The starting design is a nanobody that sits against a DUF6894 domain-containing protein from Mesorhizobium, making contact almost entirely through its CDR3 loop. The loop lies across a target helix and the strands beside it.

Target sequence: MARFFFDLTDNGTSFPDTEGTDLPSLEAAEDEAARALLEIARDNMPDGAYRQVVLHVHDGTSAPVFVVKVTFELMRNGSLPARSV

Starting nanobody: EVQLLESGGGEVQPGGSLRLSCAASGFTFSRSGMSWYRQAPGKQREWVSYISNDGSTYYAESVKGRFTISRDNAKNTLYLQMSSLRAEDTAVYYCAKGYNVRSLRYIQRIAAVWGQGTLVTVKP

Here is the predicted structure of the unmutated complex.
């Protein structure tokens, strides 16, 4: 068991993890981070054009252990008439 | 835009009950995790309770057994039923939109958007 801290950044807004989570391995931490990001992406895909959510994972020493991110980008052409293709 | 409007605060005697409501708009309420926070005078804002989109509930130890969080997805409304109120429950209570997660439970305690708050005063 090791304690990992999962600092969240959502479109530039940071939410530091002051609690930490005890997990059996680095691989378990990577899996938890990926699962959390996918849950966030699914539930927070509004009709906005850009969203980036990042987890900066560290072991309490402030040095990052790994980073996982998801980026959603909708490319619109607001100057063109409606086009099918 | 996301809007959260709390209501139901007021003065109450110790041991009394209040029900807070939060009217939500500007997002898909039924897909969001929702929370209540409170801030007592001179203290940091603290997490009180969280409810996931499917109705799973979580509480801070200080309110467990006394407070009940609930939601009505058809009415886009979040509720907090408070009972057995104590003087230390005096605070401004905030509705918050957060993330709907079961992984990394600390994320349930993140508020992405806040309401303006409603004051609860428990008289000594």
């Amino acid at each position: 068991m090791a304690r990992f801290f999962f600092d969240l950044t959502d479109n530039g807004t940071s939410f530091p993890d002051t609690e930490g989570t005890d997990l059996p391995s680095l691989e378990a931490a990577e899996d938890e981070a990926a699962r959390a990001l996918l849950e966030i992406a699914r539930d927070n895909m509004p009709d906005g054009a850009y969203r980036q959510v990042v987890l900066h994972v560290h072991d309490g020493t402030s040095a990052p252990v790994f980073v996982v991110k998801v980026t959603f980008e909708l490319m619109r052409n607001g100057s063109l008439p409606a086009r099918s293709v | 835009e996301v809007q959260l409007l709390e209501s139901g605060g007021g003065e109450v005697q110790p041991g009394g009950s209040l029900r807070l409501s939060c009217a939500a708009s500007g997002f898909t309420f039924s897909r969001s995790g929702m929370s209540w926070y409170r801030q007592a005078p001179g203290k940091q804002r603290e997490w009180v309770s969280y409810i996931s989109n499917d109705g799973s509930t979580y509480y801070a130890e200080s309110v467990k057994g006394r407070f009940t969080i609930s939601r009505d997805n058809a009415k886009n409304t979040l509720y907090l039923q408070m009972s057995s109120l104590r003087a230390e429950d005096t605070a401004v209570y905030y509705c918050a939109k957060g993330y709907n997660v079961r992984s990394l439970r600390y994320i349930q305690r993140i508020a992405a958007v806040w309401g303006q708050g409603t004051l609860v005063t428990v008289k000594p």

Numbering runs sequentially along each chain, not by an antibody scheme. The binder's Tyr99, Val101, Leu104, Ile107 and Ile110 cover a hydrophobic patch that includes the target's Phe6, Leu8, Phe15 and Ile40. Around it, the loop makes polar contacts with the acidic target residues Asp10, Glu19, Glu39 and Asp43.

Nothing here is measured in a lab: every structure and outcome is a computed prediction. Each step makes one substitution in the current lead, the best design so far, and is compared with it.

## Step 1: Tyr106 to Thr

The binder's Tyr106 rests against target Phe6 and Asp17 and hydrogen bonds to the Phe6 backbone. With threonine, predicted affinity goes up, and this variant becomes the current lead. Thr106 gives up Phe6 but touches Asp17 and hydrogen bonds to it. A compact side chain may fit more easily beside this target loop.

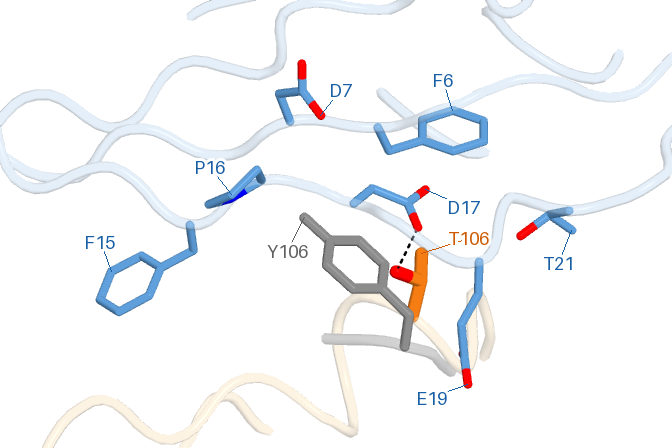
Tyr106 to Thr, with the old side chain gray, the new one orange, and target residues including Phe6 and Asp17 blue. In every panel, a dashed line is a polar contact in that particular model; the text follows the consensus of the predictions, so the two can differ.

## Step 2: Val101 to Thr

The binder's Val101 touches Ala36 and Ile40 on the target helix. Once it becomes threonine, the binder is predicted to grip more loosely than the current lead, so valine stays. Thr101 trades both contacts for a hydrogen bond to target Glu39. The two side chains have similar shapes, which suggests that hydrophobic character matters here.

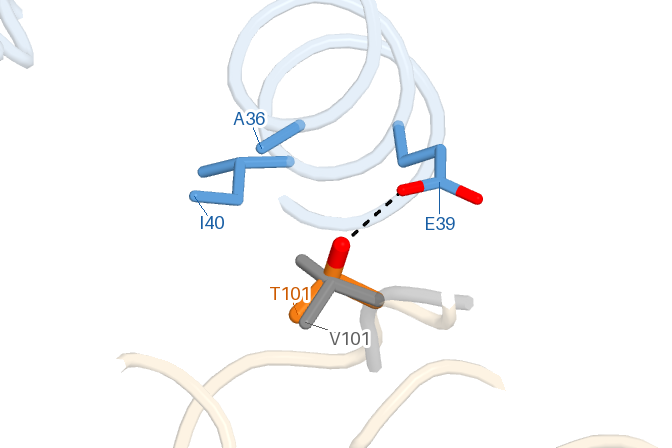
Val101 to Thr beside target Ala36, Glu39 and Ile40.

## Step 3: Ala112 to Thr

The binder's Ala112 only grazes target Phe15. I'd call threonine a winner for predicted binding, and it is carried forward. Thr112 settles against the Phe15 ring, probably filling space that alanine leaves open. The backbone of binder Ser103 also gains a hydrogen bond to target Glu39.

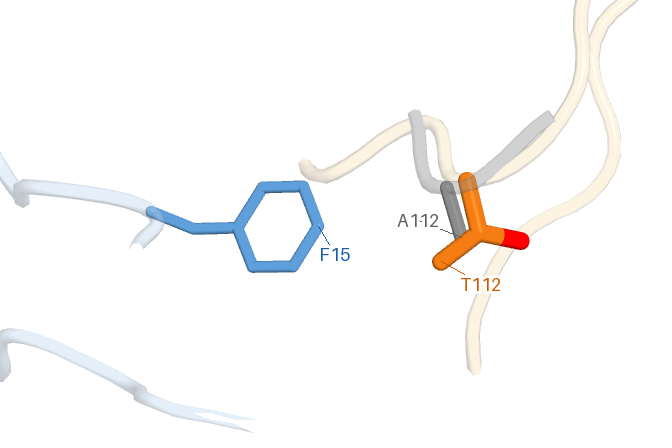
Ala112 to Thr beside target Phe15.

## Step 4: Val101 to Leu

In the current lead, Val101 lies against target Glu39 and Ile40. Predicted affinity falls sharply with leucine, and the substitution is dropped. Leu101 touches target Ala36 and Glu39 but misses Ile40, and binder Ser103 loses its backbone bond to Glu39. Being hydrophobic is apparently not enough, as the longer side chain seems to shift the loop along the helix.

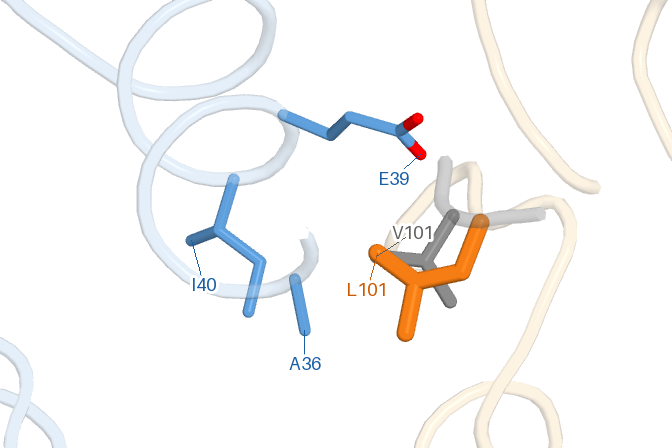
Val101 to Leu near target Ala36, Glu39 and Ile40.

## Step 5: Leu104 to Trp

The binder's Leu104 nestles among target Phe6, Glu32 and Ala36. With tryptophan in place, the expected grip is far looser, so leucine remains. Trp104 keeps only Glu32. Binder Ser103 also loses its hydrogen bonds to target Glu39, and binder Val101 leaves target Ile40. The double ring is probably too bulky to fit without displacing its neighbours.

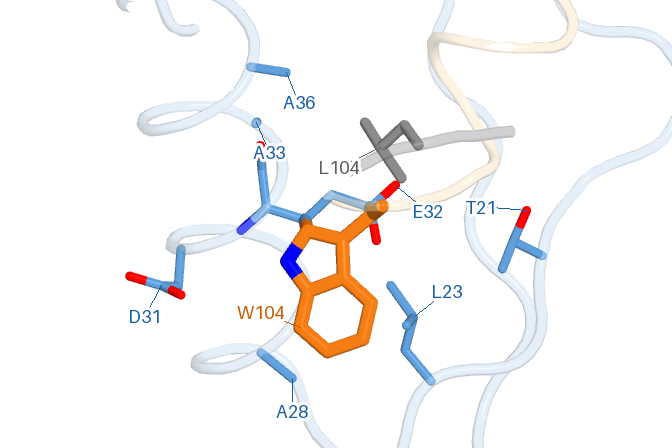
Leu104 to Trp among target Thr21, Glu32, Ala33 and Ala36.

## Step 6: Tyr99 to His

The binder's Tyr99 presses against target Leu8 and Ile40 and hydrogen bonds to Asp10. I'd call histidine a heavy loser for predicted binding, and it is set aside. The model cannot place this variant reliably, so there are no trustworthy contacts to explain the result.

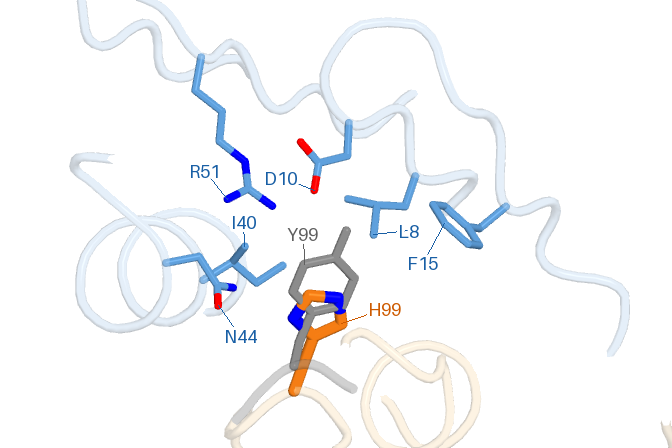
Tyr99 to His near target Leu8, Asp10 and Ile40.

## Step 7: Asn100 to Arg

The binder's Asn100 hydrogen bonds to target Asp43. Arginine sends computed affinity far down, and the current lead stands. Arg100 merely brushes target Glu39 and Asp43, the hydrogen bond is gone, and binder Leu104 loses touch with target Glu32. A positive charge might seem to suit this acidic surface, but a short, well-placed polar group appears to be worth more.

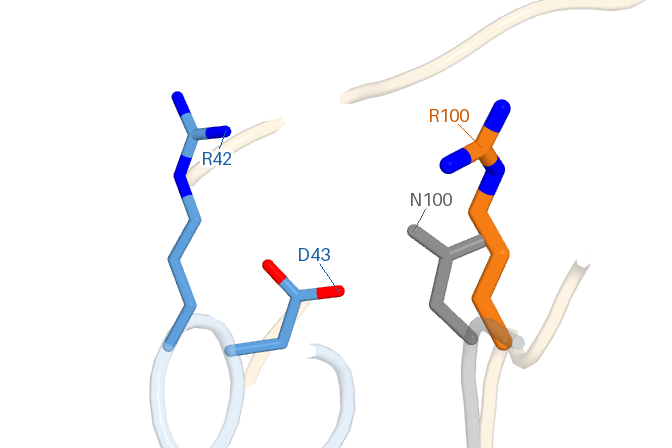
Asn100 to Arg beside target Arg42 and Asp43.

## Step 8: Arg109 to Glu

The binder's Arg109 forms a salt bridge with target Glu19. Once it becomes glutamate, the binder is predicted to hold on far more loosely, so arginine is kept. The resulting structure is too uncertain to read, though replacing an attractive pair with two negative charges is a plausible cause.

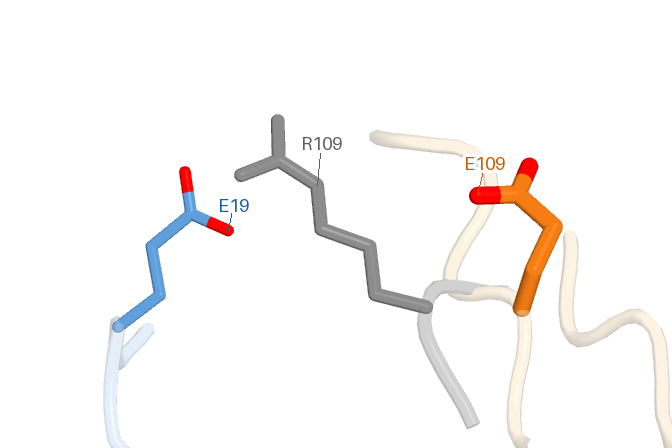
Arg109 to Glu beside target Glu19.

## Step 9: Tyr99 to Val

The binder's Tyr99 spans target Leu8 and Ile40 while bonding to Asp10. On the prediction, I'd call valine a loser by a wide margin, and tyrosine stays. Val99 reaches only Ile40, and is likely too short to do the rest of tyrosine's job. New contacts from binder Val101 to target Ala36 and from binder Ile107 to target Phe6 do not compensate.

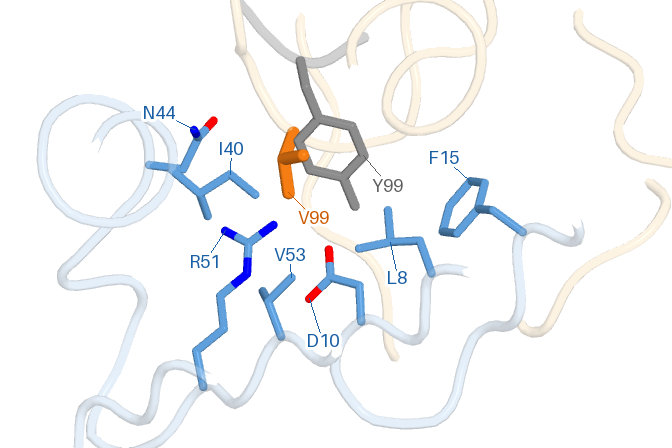
Tyr99 to Val near target Leu8, Asp10 and Ile40.

## Step 10: Ile107 to Leu

The binder's Ile107 now touches Leu55 on a target strand. Predicted affinity rises with leucine, which joins Thr106 and Thr112 in the current lead. Leu107 touches the same Leu55. Elsewhere, binder Arg109 adds close contact with target Glu19, and binder Val101 loses target Glu39. Leucine's different branching may seat the loop better, but the contacts offer no clear explanation.

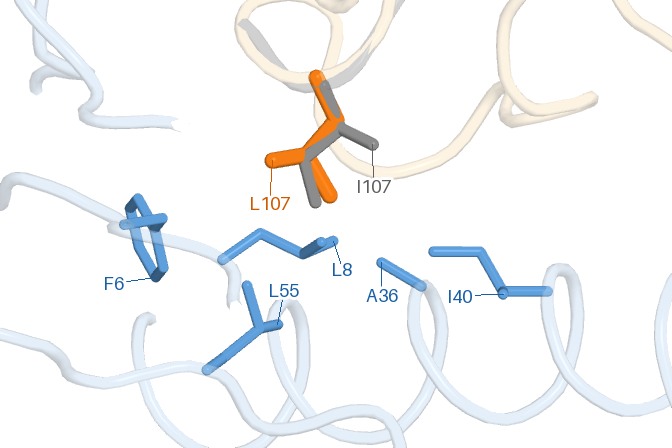
Ile107 to Leu among target Phe6, Leu8, Ile40 and Leu55.

## Step 11: Thr106 to Val

The binder's Thr106 touches and hydrogen bonds to target Asp17. With valine there, the binder is expected to grip about as tightly as the current lead, which keeps threonine. Val106 cannot make the hydrogen bond but contacts target Phe6, Asp17 and Glu19, while binder Leu104 loses target Glu32. The bond therefore looks replaceable, perhaps because broader contact makes up for it.

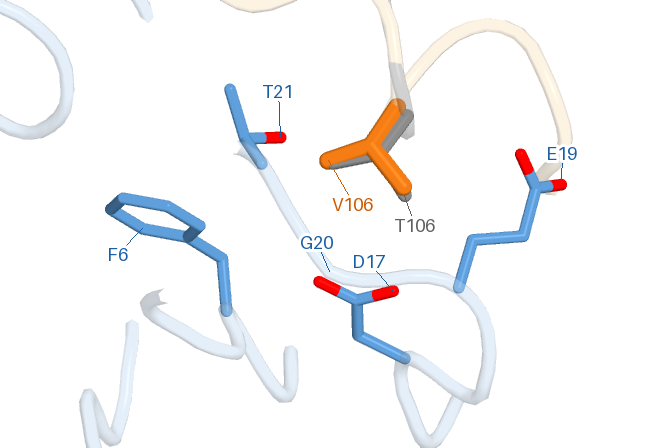
Thr106 to Val near target Phe6, Asp17 and Glu19.

## Step 12: Arg102 to Lys

The binder's Arg102 bonds through its backbone to target Glu39, and its positive charge sits near that of target Arg42. I'd call lysine neutral for predicted binding, and it is not adopted. Lys102 keeps the backbone bond, while binder Ser103 swaps its contact with target Ala36 for a hydrogen bond to that residue's backbone. The main chain probably does the useful work at this position.

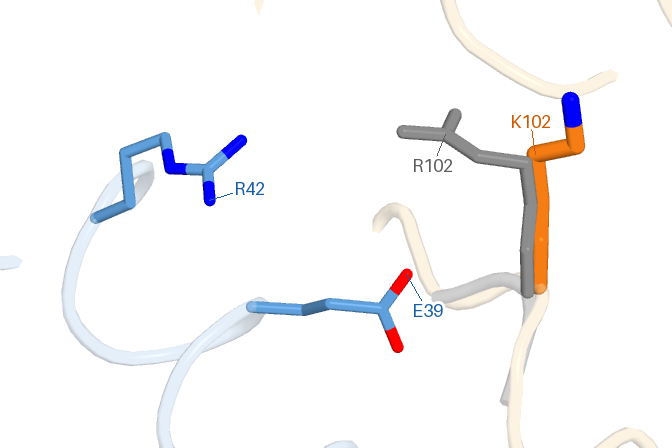
Arg102 to Lys beside target Glu39 and Arg42.

## Step 13: Tyr99 to Ile

In the current lead, Tyr99 contacts target Leu8, Asp10 and Ile40, with a hydrogen bond to Asp10. Modelled affinity drops steeply with isoleucine, so nothing is carried forward. Ile99 retains only Ile40, and binder Arg31 and Val101 lose contacts too. Binder Arg102 gains a salt bridge to target Glu39, but that apparently cannot replace tyrosine's reach and hydroxyl group.

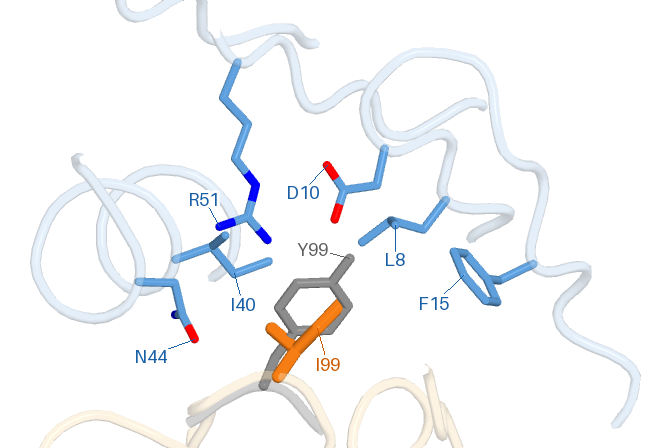
Tyr99 to Ile near target Leu8, Asp10 and Ile40.

## Step 14: Leu104 to His

The binder's Leu104 sits between target Phe6, Glu32 and Ala36. Once histidine replaces it, the predicted grip is much looser, and the variant is discarded. His104 touches target Phe6, Thr21 and Glu32 and hydrogen bonds to the latter two, yet both it and binder Ser103 lose target Ala36. Burying a polar ring means stripping water from it, which may cost more than the new bonds repay.

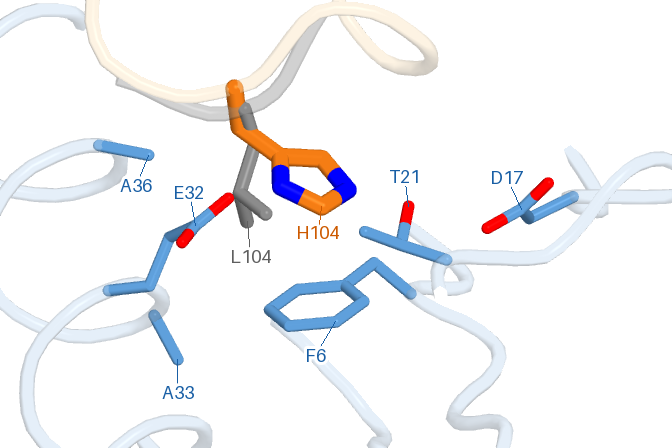
Leu104 to His among target Phe6, Thr21, Glu32 and Ala36.

## Step 15: Ile110 to Pro

The binder's Ile110 covers Leu8 and Phe15 on the target strands. I'd call proline a big loser for computed binding, so isoleucine remains. Pro110 keeps Phe15 but not Leu8, and binder Ser103, Arg109 and Thr112 all lose some contact. Proline is shorter and restricts the backbone, so it may reshape the loop as well as leave a gap.

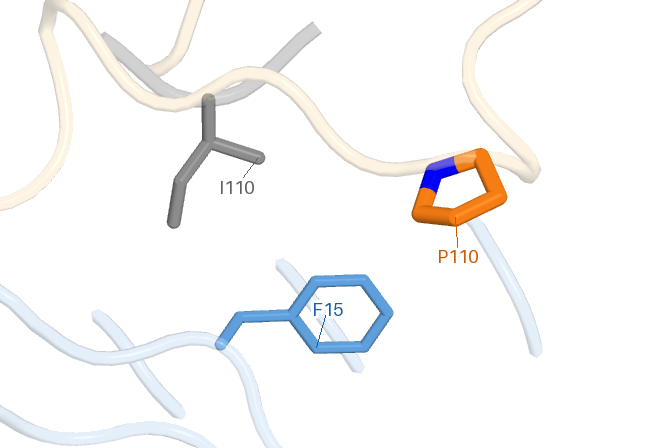
Ile110 to Pro beside target Phe15, with the old binder laid onto the new pose.

## Step 16: Tyr99 to His

This substitution returns in a binder that now carries Leu107, where Tyr99 touches target Leu8, Asp10 and Ile40 and bonds to Asp10. Predicted affinity is again far lower, and tyrosine stays. This time the structure is readable: His99 keeps the Asp10 bond and the Ile40 contact but misses Leu8, and binder Thr112 leaves target Phe15. Valine and isoleucine also miss Leu8, suggesting that reaching it matters.

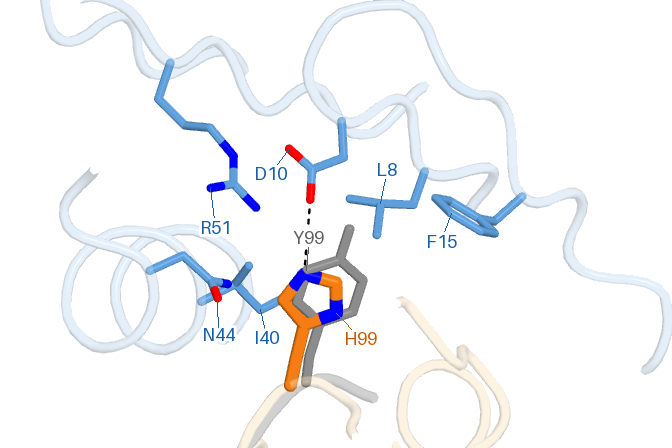
Tyr99 to His among target Leu8, Asp10, Phe15 and Ile40.

## Step 17: Thr106 to Tyr

The binder's Thr106, which touches and bonds to target Asp17, reverts to the starting residue. With tyrosine back, the binder is predicted to grip more loosely, so threonine is retained. Tyr106 touches Asp17 and bonds to the backbone of target Phe15 and Pro16. However, binder Leu107 loses target Leu55 and binder Thr112 loses Phe15, so the large ring seems to fit at its neighbours' expense.

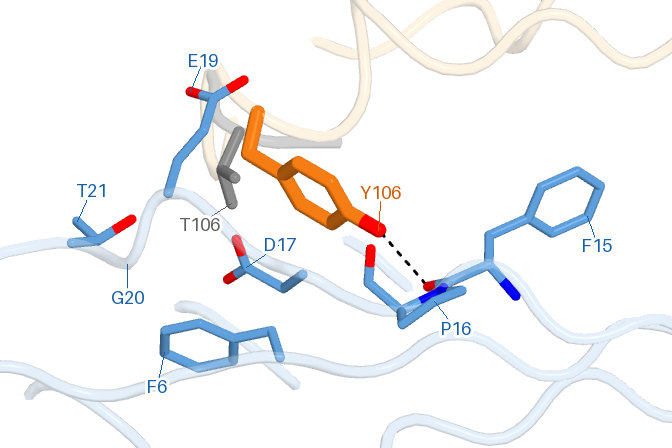
Thr106 to Tyr near target Phe15, Pro16 and Asp17.

## Step 18: Leu104 to Phe

The binder's Leu104 contacts target Phe6, Glu32 and Ala36. I'd call phenylalanine a major loser for predicted binding, and it is rejected. Phe104 keeps all those partners and adds target Thr21, but binder Ser103 loses target Arg35 and Ala36 along with its backbone bond to Glu39. Every ring tried here disturbs Ser103, which points to a problem of shape.

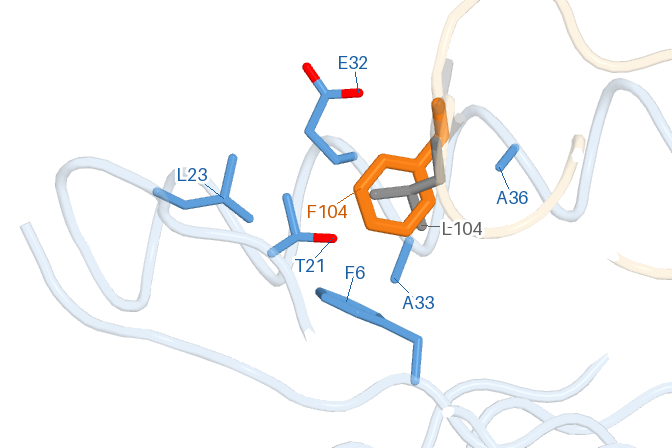
Leu104 to Phe among target Phe6, Thr21, Glu32 and Ala36.

## Step 19: Arg109 to Tyr

The binder's Arg109 lies against target Glu19 and forms a salt bridge with it. Computed affinity plunges with tyrosine, leaving the current lead unchanged. No dependable structure emerges. Since a neutral and an acidic replacement both fare badly, losing the salt bridge is the likely common cause.

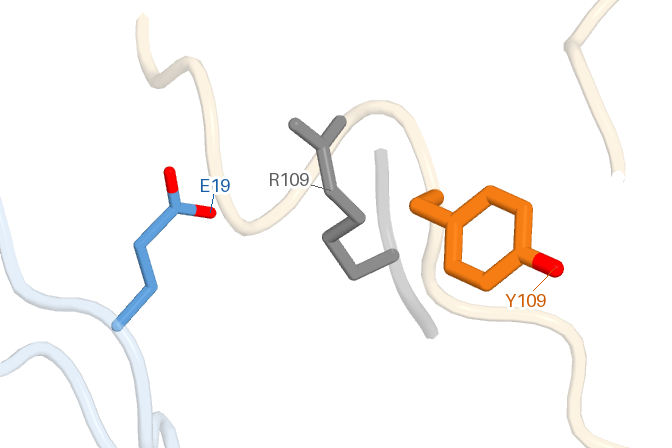
Arg109 to Tyr beside target Glu19.

## What this target wants

The best design overall combines Tyr106 to Thr, Ala112 to Thr and Ile107 to Leu. It ranks far above the start in predicted binding, and its interface is modelled with confidence.

Final nanobody: EVQLLESGGGEVQPGGSLRLSCAASGFTFSRSGMSWYRQAPGKQREWVSYISNDGSTYYAESVKGRFTISRDNAKNTLYLQMSSLRAEDTAVYYCAKGYNVRSLRTLQRIATVWGQGTLVTVKP

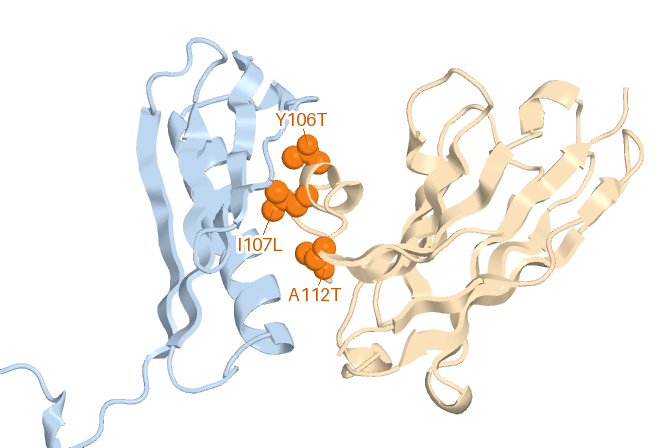
The final complex, with the target pale blue, the binder pale orange, and the side chains that differ from the start as orange spheres.

The predictions favor a CDR3 with closely fitted hydrophobic side chains: Val101 against target Ile40, Leu104 between target Phe6 and Ala36, Leu107 against target Leu55, and Ile110 over target Leu8 and Phe15. Binder position 99 prefers tyrosine, the only residue tried there that both reaches target Leu8 and bonds to Asp10.

Around that core, they favor binder Asn100 for target Asp43, binder Arg109 for target Glu19, and binder Thr112 against target Phe15, with the binder's Ser103 left undisturbed on the helix. Binder position 106 does best with a compact threonine or valine, and position 102 accepts arginine or lysine.

In the binder, the predictions argue against rings at 104, smaller residues at 99, a polar or longer side chain at 101, arginine at 100, proline at 110, and losing the positive charge at 109. An added hydrogen bond or contact seldom pays here if it unseats the rest of the loop.